Biochemist: The target is restriction endonuclease subunit S from Alphaproteobacteria, possibly a single domain of it: METKYNIGDIFLRGFAYPTEWEVINIKLINDIVHYELKDVRSPKSVVLSEWALIKDDSWKFHKSGNSVNQQED

The starting nanobody, numbered sequentially like the target: EVQLVESGGGLVQPGRSLTLSCAASGSYDSSDVDGWYRQAPGKQRELVAAILEDRTNYADSVKGRFTISRDNAKNSIYLQMNSLRPEDTALYYCARETYGYSVKLYWGQGTQVTVSS

Structure prediction before any mutation:
């Protein structure tokens, strides 16, 4: 399965007080990639299609959970 | 869905204090972000303060002088404004960013604060 984002990736949601949301699951629904994102500080989660996550101005990619470039040693 | 009504504005002298209130109607969720914005004549609307649960964020120009708070039982948001300056003169709006997969932003009609001798 080819996906733009990975489990562990962090997004910011919102405008006045952005909150951190982690990708905790990736699923195919009708052959469309969907991400389950969990609020880092609460039990709340949402499921978004890859297109919705890319196009929605209220969601911004923040950092890779798997962005262990070689300097994380 | 959500309606917001501000109150508490008025004319005050520099150095004085004022408390703004915002009564919300409709659903409340603990993940909603509430805020106060202001707009002076001829300027763009700017964020003044935001609150999410027990966390707050402030514009640099108001840090140490303004305090946002929220009473969940009353579905109300407050802005305590101390040491008011003429440059705080503006129309003040409360806003709510609601939970969901897209943030939905609701605005009140605004309450005028004028700081003048």
């Amino acid at each position: 399965m080819e996906t733009k984002y990975n489990i562990g990736d962090i997004f910011l949601r919102g405008f006045a007080y952005p909150t951190e949301w982690e990708v905790i699951n990736i699923k195919l629904i009708n052959d469309i990639v969907h991400y389950e994102l969990k609020d880092v500080r609460s039990p709340k989660s949402v499921v978004l299609s890859e297109w919705a996550l890319i196009k929605d101005d209220s969601w911004k990619f923040h950092k890779s959970g798997n962005s262990v470039n070689q300097q994380e040693d | 869905e959500v309606q917001l009504v501000e109150s508490g504005g008025g004319l005050v002298q520099p150095g004085r204090s004022l408390t703004l209130s915002c009564a919300a109607s409709g659903s409340y969720d603990s993940s909603d972000v509430d805020g106060w914005y202001r707009q002076a004549p001829g300027k763009q609307r700017e964020l003044v303060a935001a609150i999410l649960e027990d966390r707050t964020n402030y514009a640099d120009s108001v840090k140490g002088r303004f305090t946002i708070s929220r009473d969940n039982a009353k579905n109300s948001i407050y802005l305590q404004m101390n040491s008011l300056r003429p440059e705080d003169t503006a129309l003040y709006y409360c806003a709510r960013e609601t939970y969901g997969y897209s943030v939905k932003l609701y605005w009140g009609q605004g309450t005028q604060v004028t700081v003048s001798s």

Structural biologist: All structures and binding outcomes here are computed predictions, not measurements.

Biochemist: I'm tempted to skip N to R at position 57. Would I miss a better binder?

Structural biologist: Yes, predicted binding improves, and this becomes the baseline. The starting nanobody has no reliable placement on the target, whereas this variant sets its new CDR2 arginine against target Y17. The longer side chain probably covers the aromatic ring better.

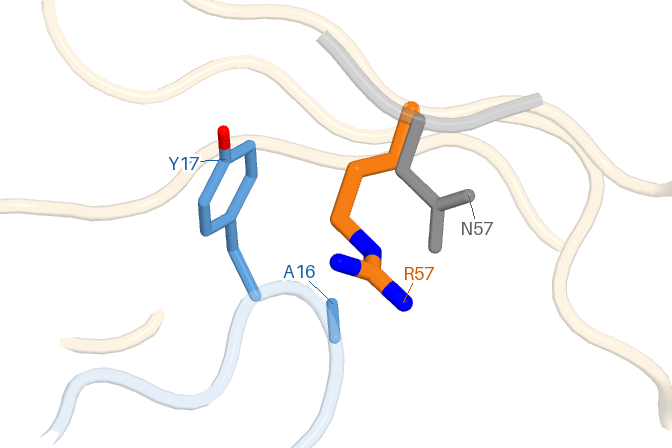
N to R at position 57 beside target A16 and Y17, with the old side chain gray, the new orange and target residues blue. Dashes in these pictures mark polar contacts in a single prediction; a bond that most other predictions lack is treated as absent in the text.

Biochemist: Does binding rise after L to F at position 52, E to R at 97, Y to F at 101 and V to N at 103?

Structural biologist: No, it is predicted to fall sharply, with no convincing pose. In the baseline, binder L52 meets target Y17, binder E97 hydrogen-bonds to the target backbone at F15 and A16, and binder V103 rests on target R13, F15 and S58. Binder Y101 makes only glancing contact. No single edit can be blamed.

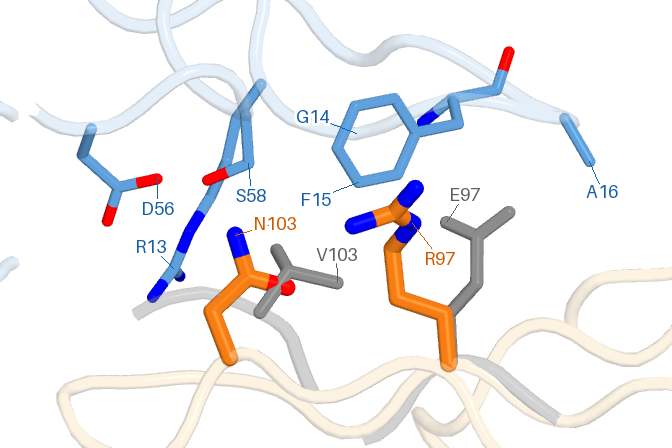
V to N at position 103 and E to R at 97, overlaid on the baseline pose, with target R13, G14, F15, A16, D56 and S58.

Biochemist: I might order A to I at position 50. Better or worse than the baseline?

Structural biologist: Far worse in the prediction, with no dependable pose. This CDR2 alanine sits against target A16 and Y17, probably leaving too little room for isoleucine.

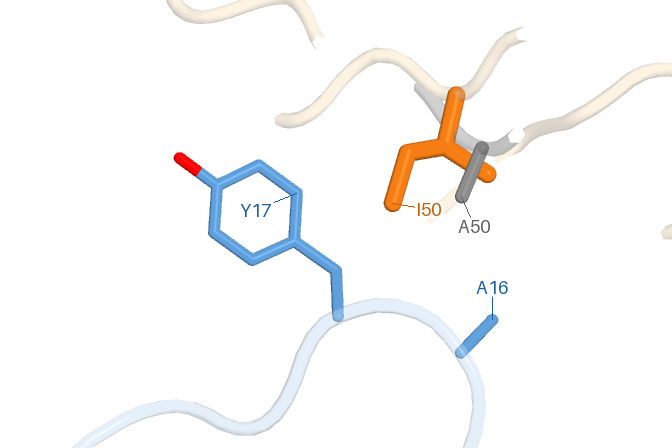
A to I at position 50, with target A16 and Y17.

Biochemist: Do Y to Q at position 101 and S to D at 102 cost us anything?

Structural biologist: No, they gain predicted binding, and both CDR3 edits join the baseline. The tyrosine only grazes target L48, D56 and W59. Glutamine hydrogen-bonds to the backbone of target V47, while its own backbone bonds to target R13. Those bonds may outweigh placing a negative aspartate near target D56, which the serine just brushes.

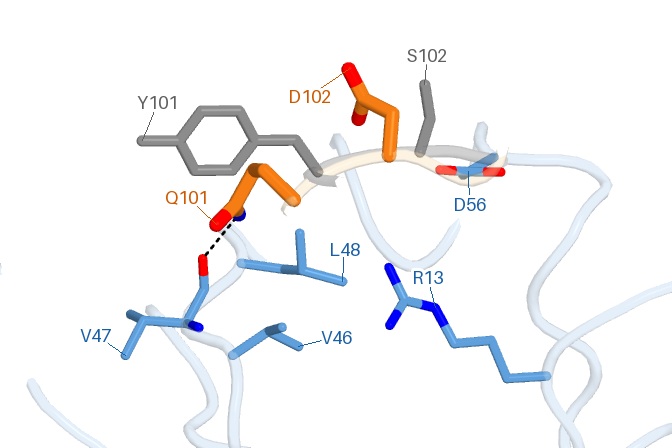
Y to Q at position 101 and S to D at 102, with target R13, V46, V47, L48 and D56.

Biochemist: Consider T to L at position 56 with R to L at 57. Do they raise, lower or preserve binding?

Structural biologist: They greatly lower modelled binding, and the placement becomes uncertain. Binder T56 hardly reaches target Y17, but binder R57 lies against it and hydrogen-bonds to the backbone of target A16. Leucine's side chain cannot make that bond, a plausible cause, though the edits come together.

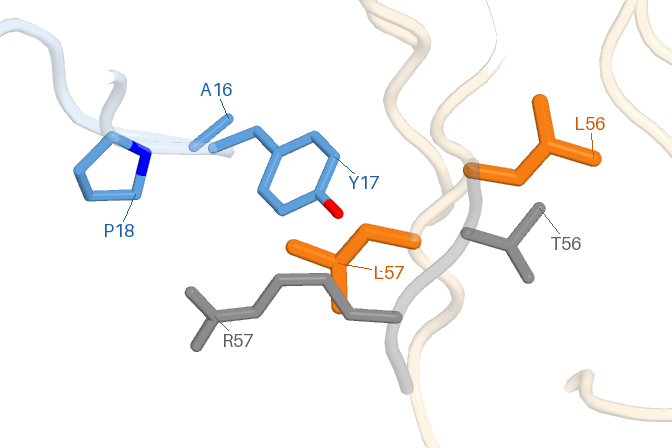
R to L at position 57 and T to L at 56, with target A16, Y17 and P18.

Biochemist: Any benefit from L to I at position 52?

Structural biologist: None, it's a large predicted liability. Either side chain at this CDR2 position leans on target Y17, so the contacts don't explain the loss.

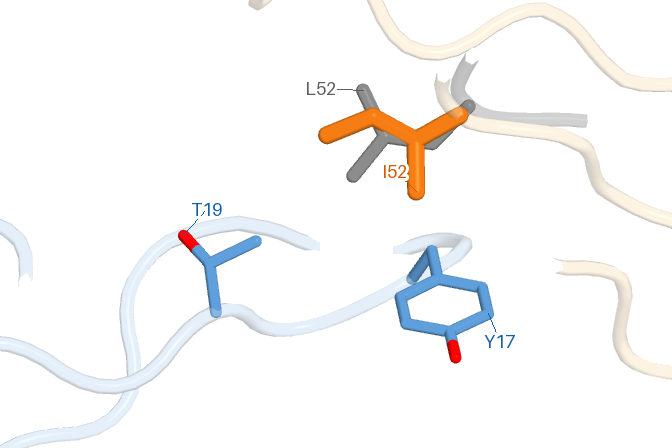
L to I at position 52, with target Y17 and T19.

Biochemist: Would I miss a better binder by dropping the variant with D to G at position 29, A to V at 50, R to K at 57 and V to I at 103?

Structural biologist: No, drop it; predicted binding declines steeply and no clear pose remains. Binder D29, in CDR1, only skims target K44, but the other three sit against the target's F15, A16 and Y17 patch. Even conservative swaps may upset that fit, though this step doesn't separate them.

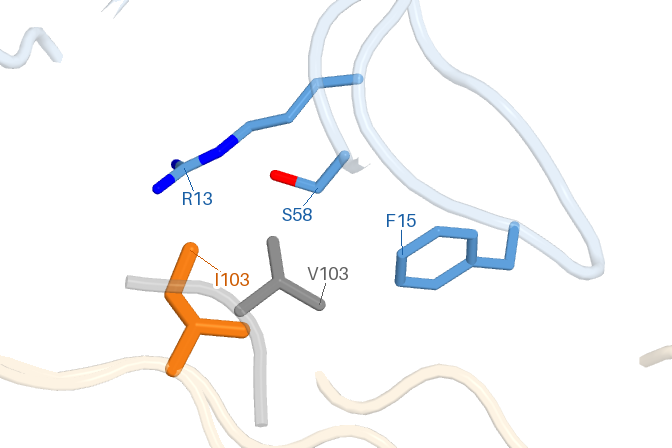
V to I at position 103, overlaid on the baseline pose, with target R13, F15 and S58.

Biochemist: Tell me whether binding rises after R to Q at position 55 and E to I at 97.

Structural biologist: No, computed binding falls a long way. Binder R55, in CDR2, lies against target Y17 and R41, and binder E97, in CDR3, bonds to the target backbone. The variant docks differently, with glutamine on target K55 and isoleucine on target I29, suggesting that the original site has lost an anchor.

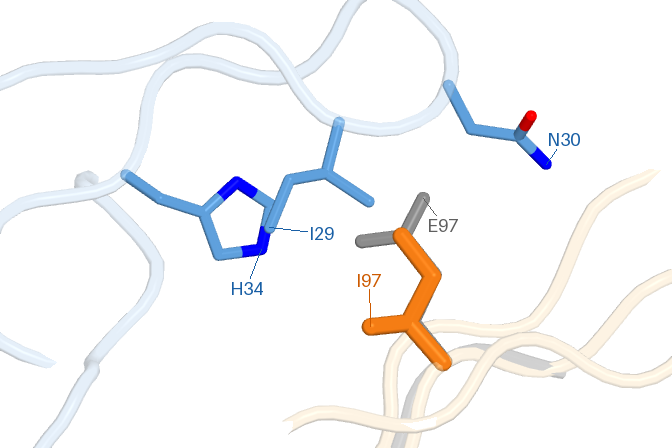
E to I at position 97, with the baseline overlaid on the variant's pose, near target I29, N30 and H34.

Biochemist: If I order Q to Y at position 101, should I expect better or worse?

Structural biologist: Worse; predicted binding drops, so glutamine stays. Tyrosine holds no stable contact, the bonds to target R13 and V47 disappear, and binder V103 loses target R13. Binder D102 also leaves the like charge of target D56, apparently without compensating. This step isolates the glutamine's value.

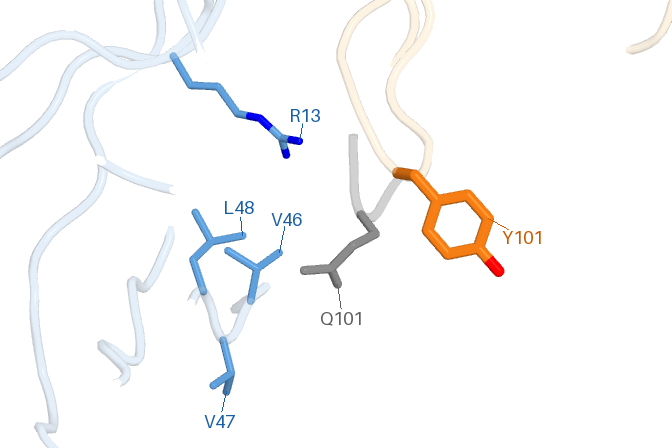
Q to Y at position 101, with target R13, V46, V47 and L48.

Biochemist: Is there a cost to S to Y at position 31, R to T at 55, E to Q at 97 and D to S at 102?

Structural biologist: Yes, a heavy predicted loss, with no trustworthy pose. Removing binder R55 and D102 should ease repulsion from target R41 and D56, respectively. But the edits also put bulk near target K44, which binder S31 grazes, and alter the glutamate that holds the target backbone. Their individual effects are unresolved.

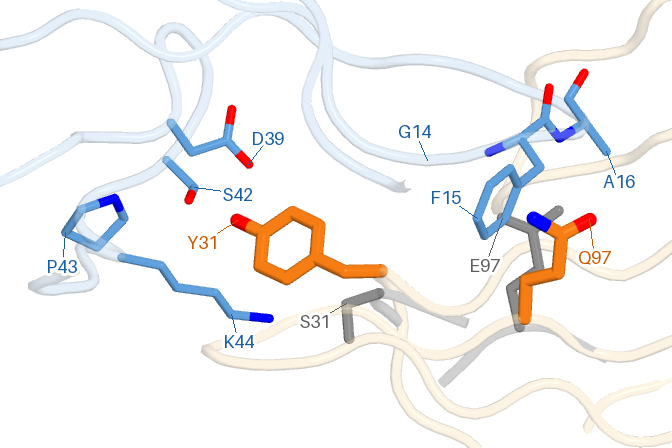
E to Q at position 97 and S to Y at 31, overlaid on the baseline pose, with target G14, F15, A16, D39, S42, P43 and K44.

Biochemist: Take Y to N at position 99. Is binding raised, lowered or preserved?

Structural biologist: Raised in the prediction, giving a new baseline. The CDR3 tyrosine rests on target R13 and G14. Asparagine keeps the arginine contact and hydrogen-bonds to target K44 through both backbone and side chain, while binder E97 gains contact with target G14. The added bonds plausibly explain the gain.

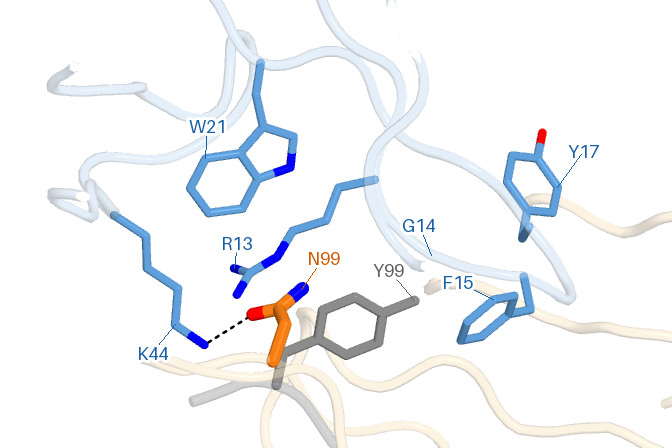
Y to N at position 99, with target R13, G14, F15, Y17, W21 and K44.

Biochemist: Any benefit from L to V at position 105?

Structural biologist: No real benefit or harm is predicted, so the baseline stands. This CDR3 valine reaches target F15, where leucine has no lasting contact, but binder E97 loses target G14. The changes may cancel.

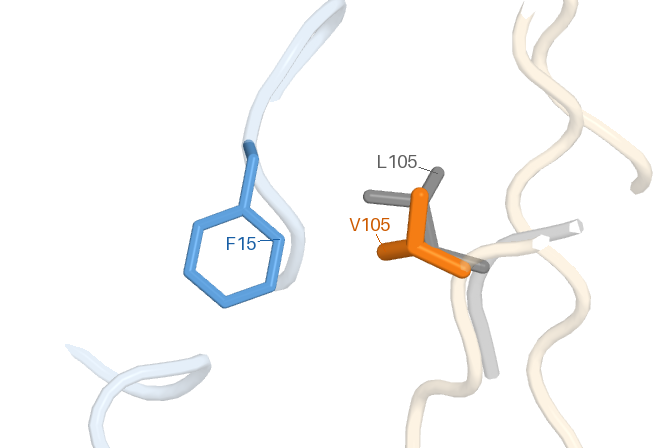
L to V at position 105, with target F15.

Biochemist: Suppose I omit the variant with T to Y at position 56, T to V at 98, N to Y at 99 and L to V at 105. Am I missing a better binder?

Structural biologist: Yes, it is predicted to bind better, and all four edits enter the baseline. Binder V105 gains target F15, while binder Y99 trades the bonds to target K44 for contact with target G14, which binder E97 loses. Binder position 56 still just brushes target Y17, and position 98 has no steady contact either way. These contacts don't readily explain the improvement.

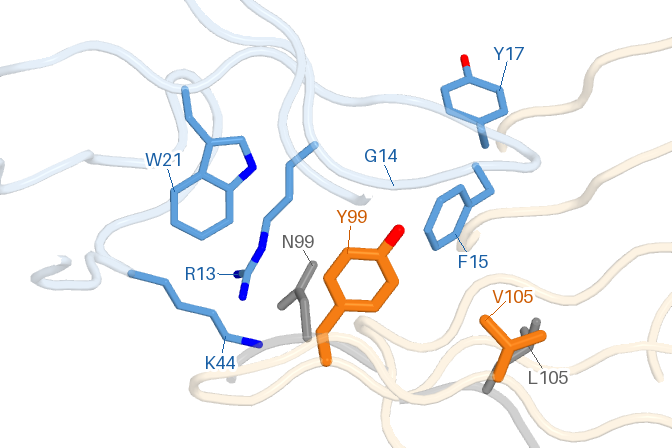
N to Y at position 99 and L to V at 105, with target R13, G14, F15, Y17, W21 and K44.

Biochemist: Does binding rise after R to Y at position 55?

Structural biologist: No, modelled binding falls sharply. The nanobody adopts another pose, with the tyrosine against target W51. The arginine's fit against target Y17 and R41 seems to be worth the nearby like charge.

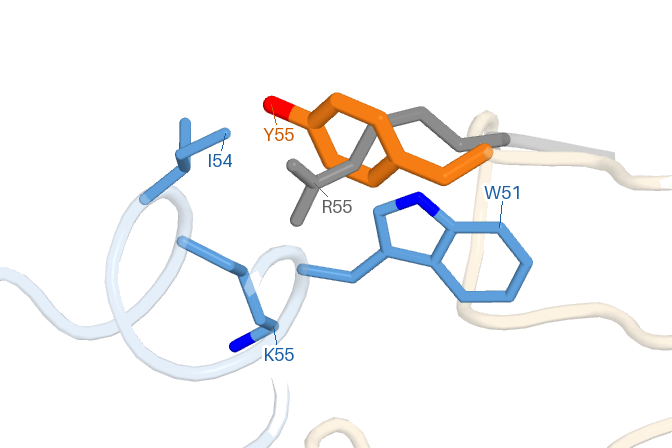
R to Y at position 55, with the baseline overlaid on the variant's pose, near target W51, I54 and K55.

Biochemist: I'm weighing an order for L to F at position 52 with G to H at 100. Better or worse?

Structural biologist: Much worse by prediction, with no settled pose. Phenylalanine may fit poorly where leucine meets target Y17. Histidine may distort CDR3 where the flexible glycine's backbone bonds to target R13. Either could be responsible.

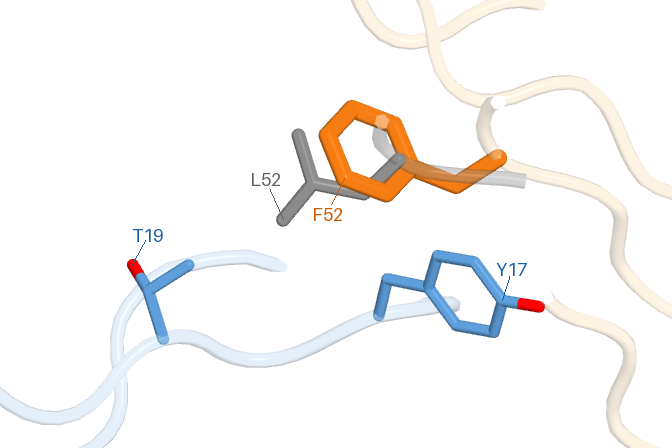
L to F at position 52, with target Y17 and T19.

Biochemist: Does V to N at position 103 cost anything on its own?

Structural biologist: Yes, a great deal of predicted binding. Valine nestles against target R13, F15 and S58. With asparagine the pose shifts, and the residue meets target R13, W21 and W59, bonding to the arginine through its backbone. Other contacts form, but CDR1 loses its salt bridge and hydrogen bond to target K44 and its contact with target A16. A nonpolar side chain here probably helps keep the interface aligned.

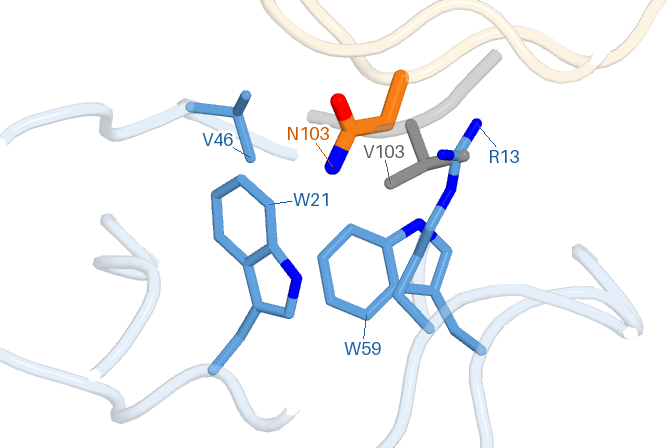
V to N at position 103, with the baseline overlaid on the variant's pose, near target R13, W21, V46 and W59.

Biochemist: Which design ranks highest overall?

Structural biologist: The one carrying Y56, R57, V98, Q101, D102 and V105: EVQLVESGGGLVQPGRSLTLSCAASGSYDSSDVDGWYRQAPGKQRELVAAILEDRYRYADSVKGRFTISRDNAKNSIYLQMNSLRPEDTALYYCAREVYGQDVKVYWGQGTQVTVSS

It is predicted to bind far better than the start, with moderate confidence in its interface.

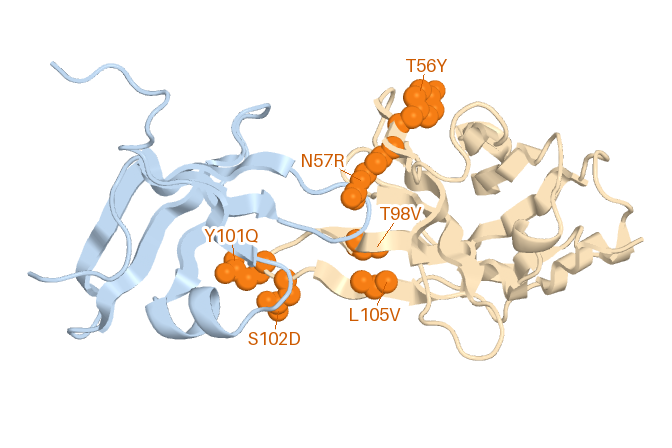
The final complex, with the target pale blue, the binder pale orange and side chains that differ from the start as orange spheres.

Biochemist: What does this target want from a binder?

Structural biologist: The predictions favor a close fit around the target loop bearing F15, A16 and Y17. On the binder, that means a small A50, leucine at 52, long arginines at 55 and 57, and a nonpolar V103, supported by V33, L47 and V105. They also favor hydrogen bonds involving backbone: binder E97 to target F15 and A16, binder G100 and Q101 to target R13, and that glutamine to target V47. Binder D29 and S31 supply polar partners for target K44, while position 99 accepts tyrosine or asparagine, depending on context.

In the binder, the predictions argue against isoleucine at 50 or 52, tyrosine at 55 or 101, and asparagine at 103. Replacing E97, R57 or G100 also looks risky, although those losses all come from combined edits.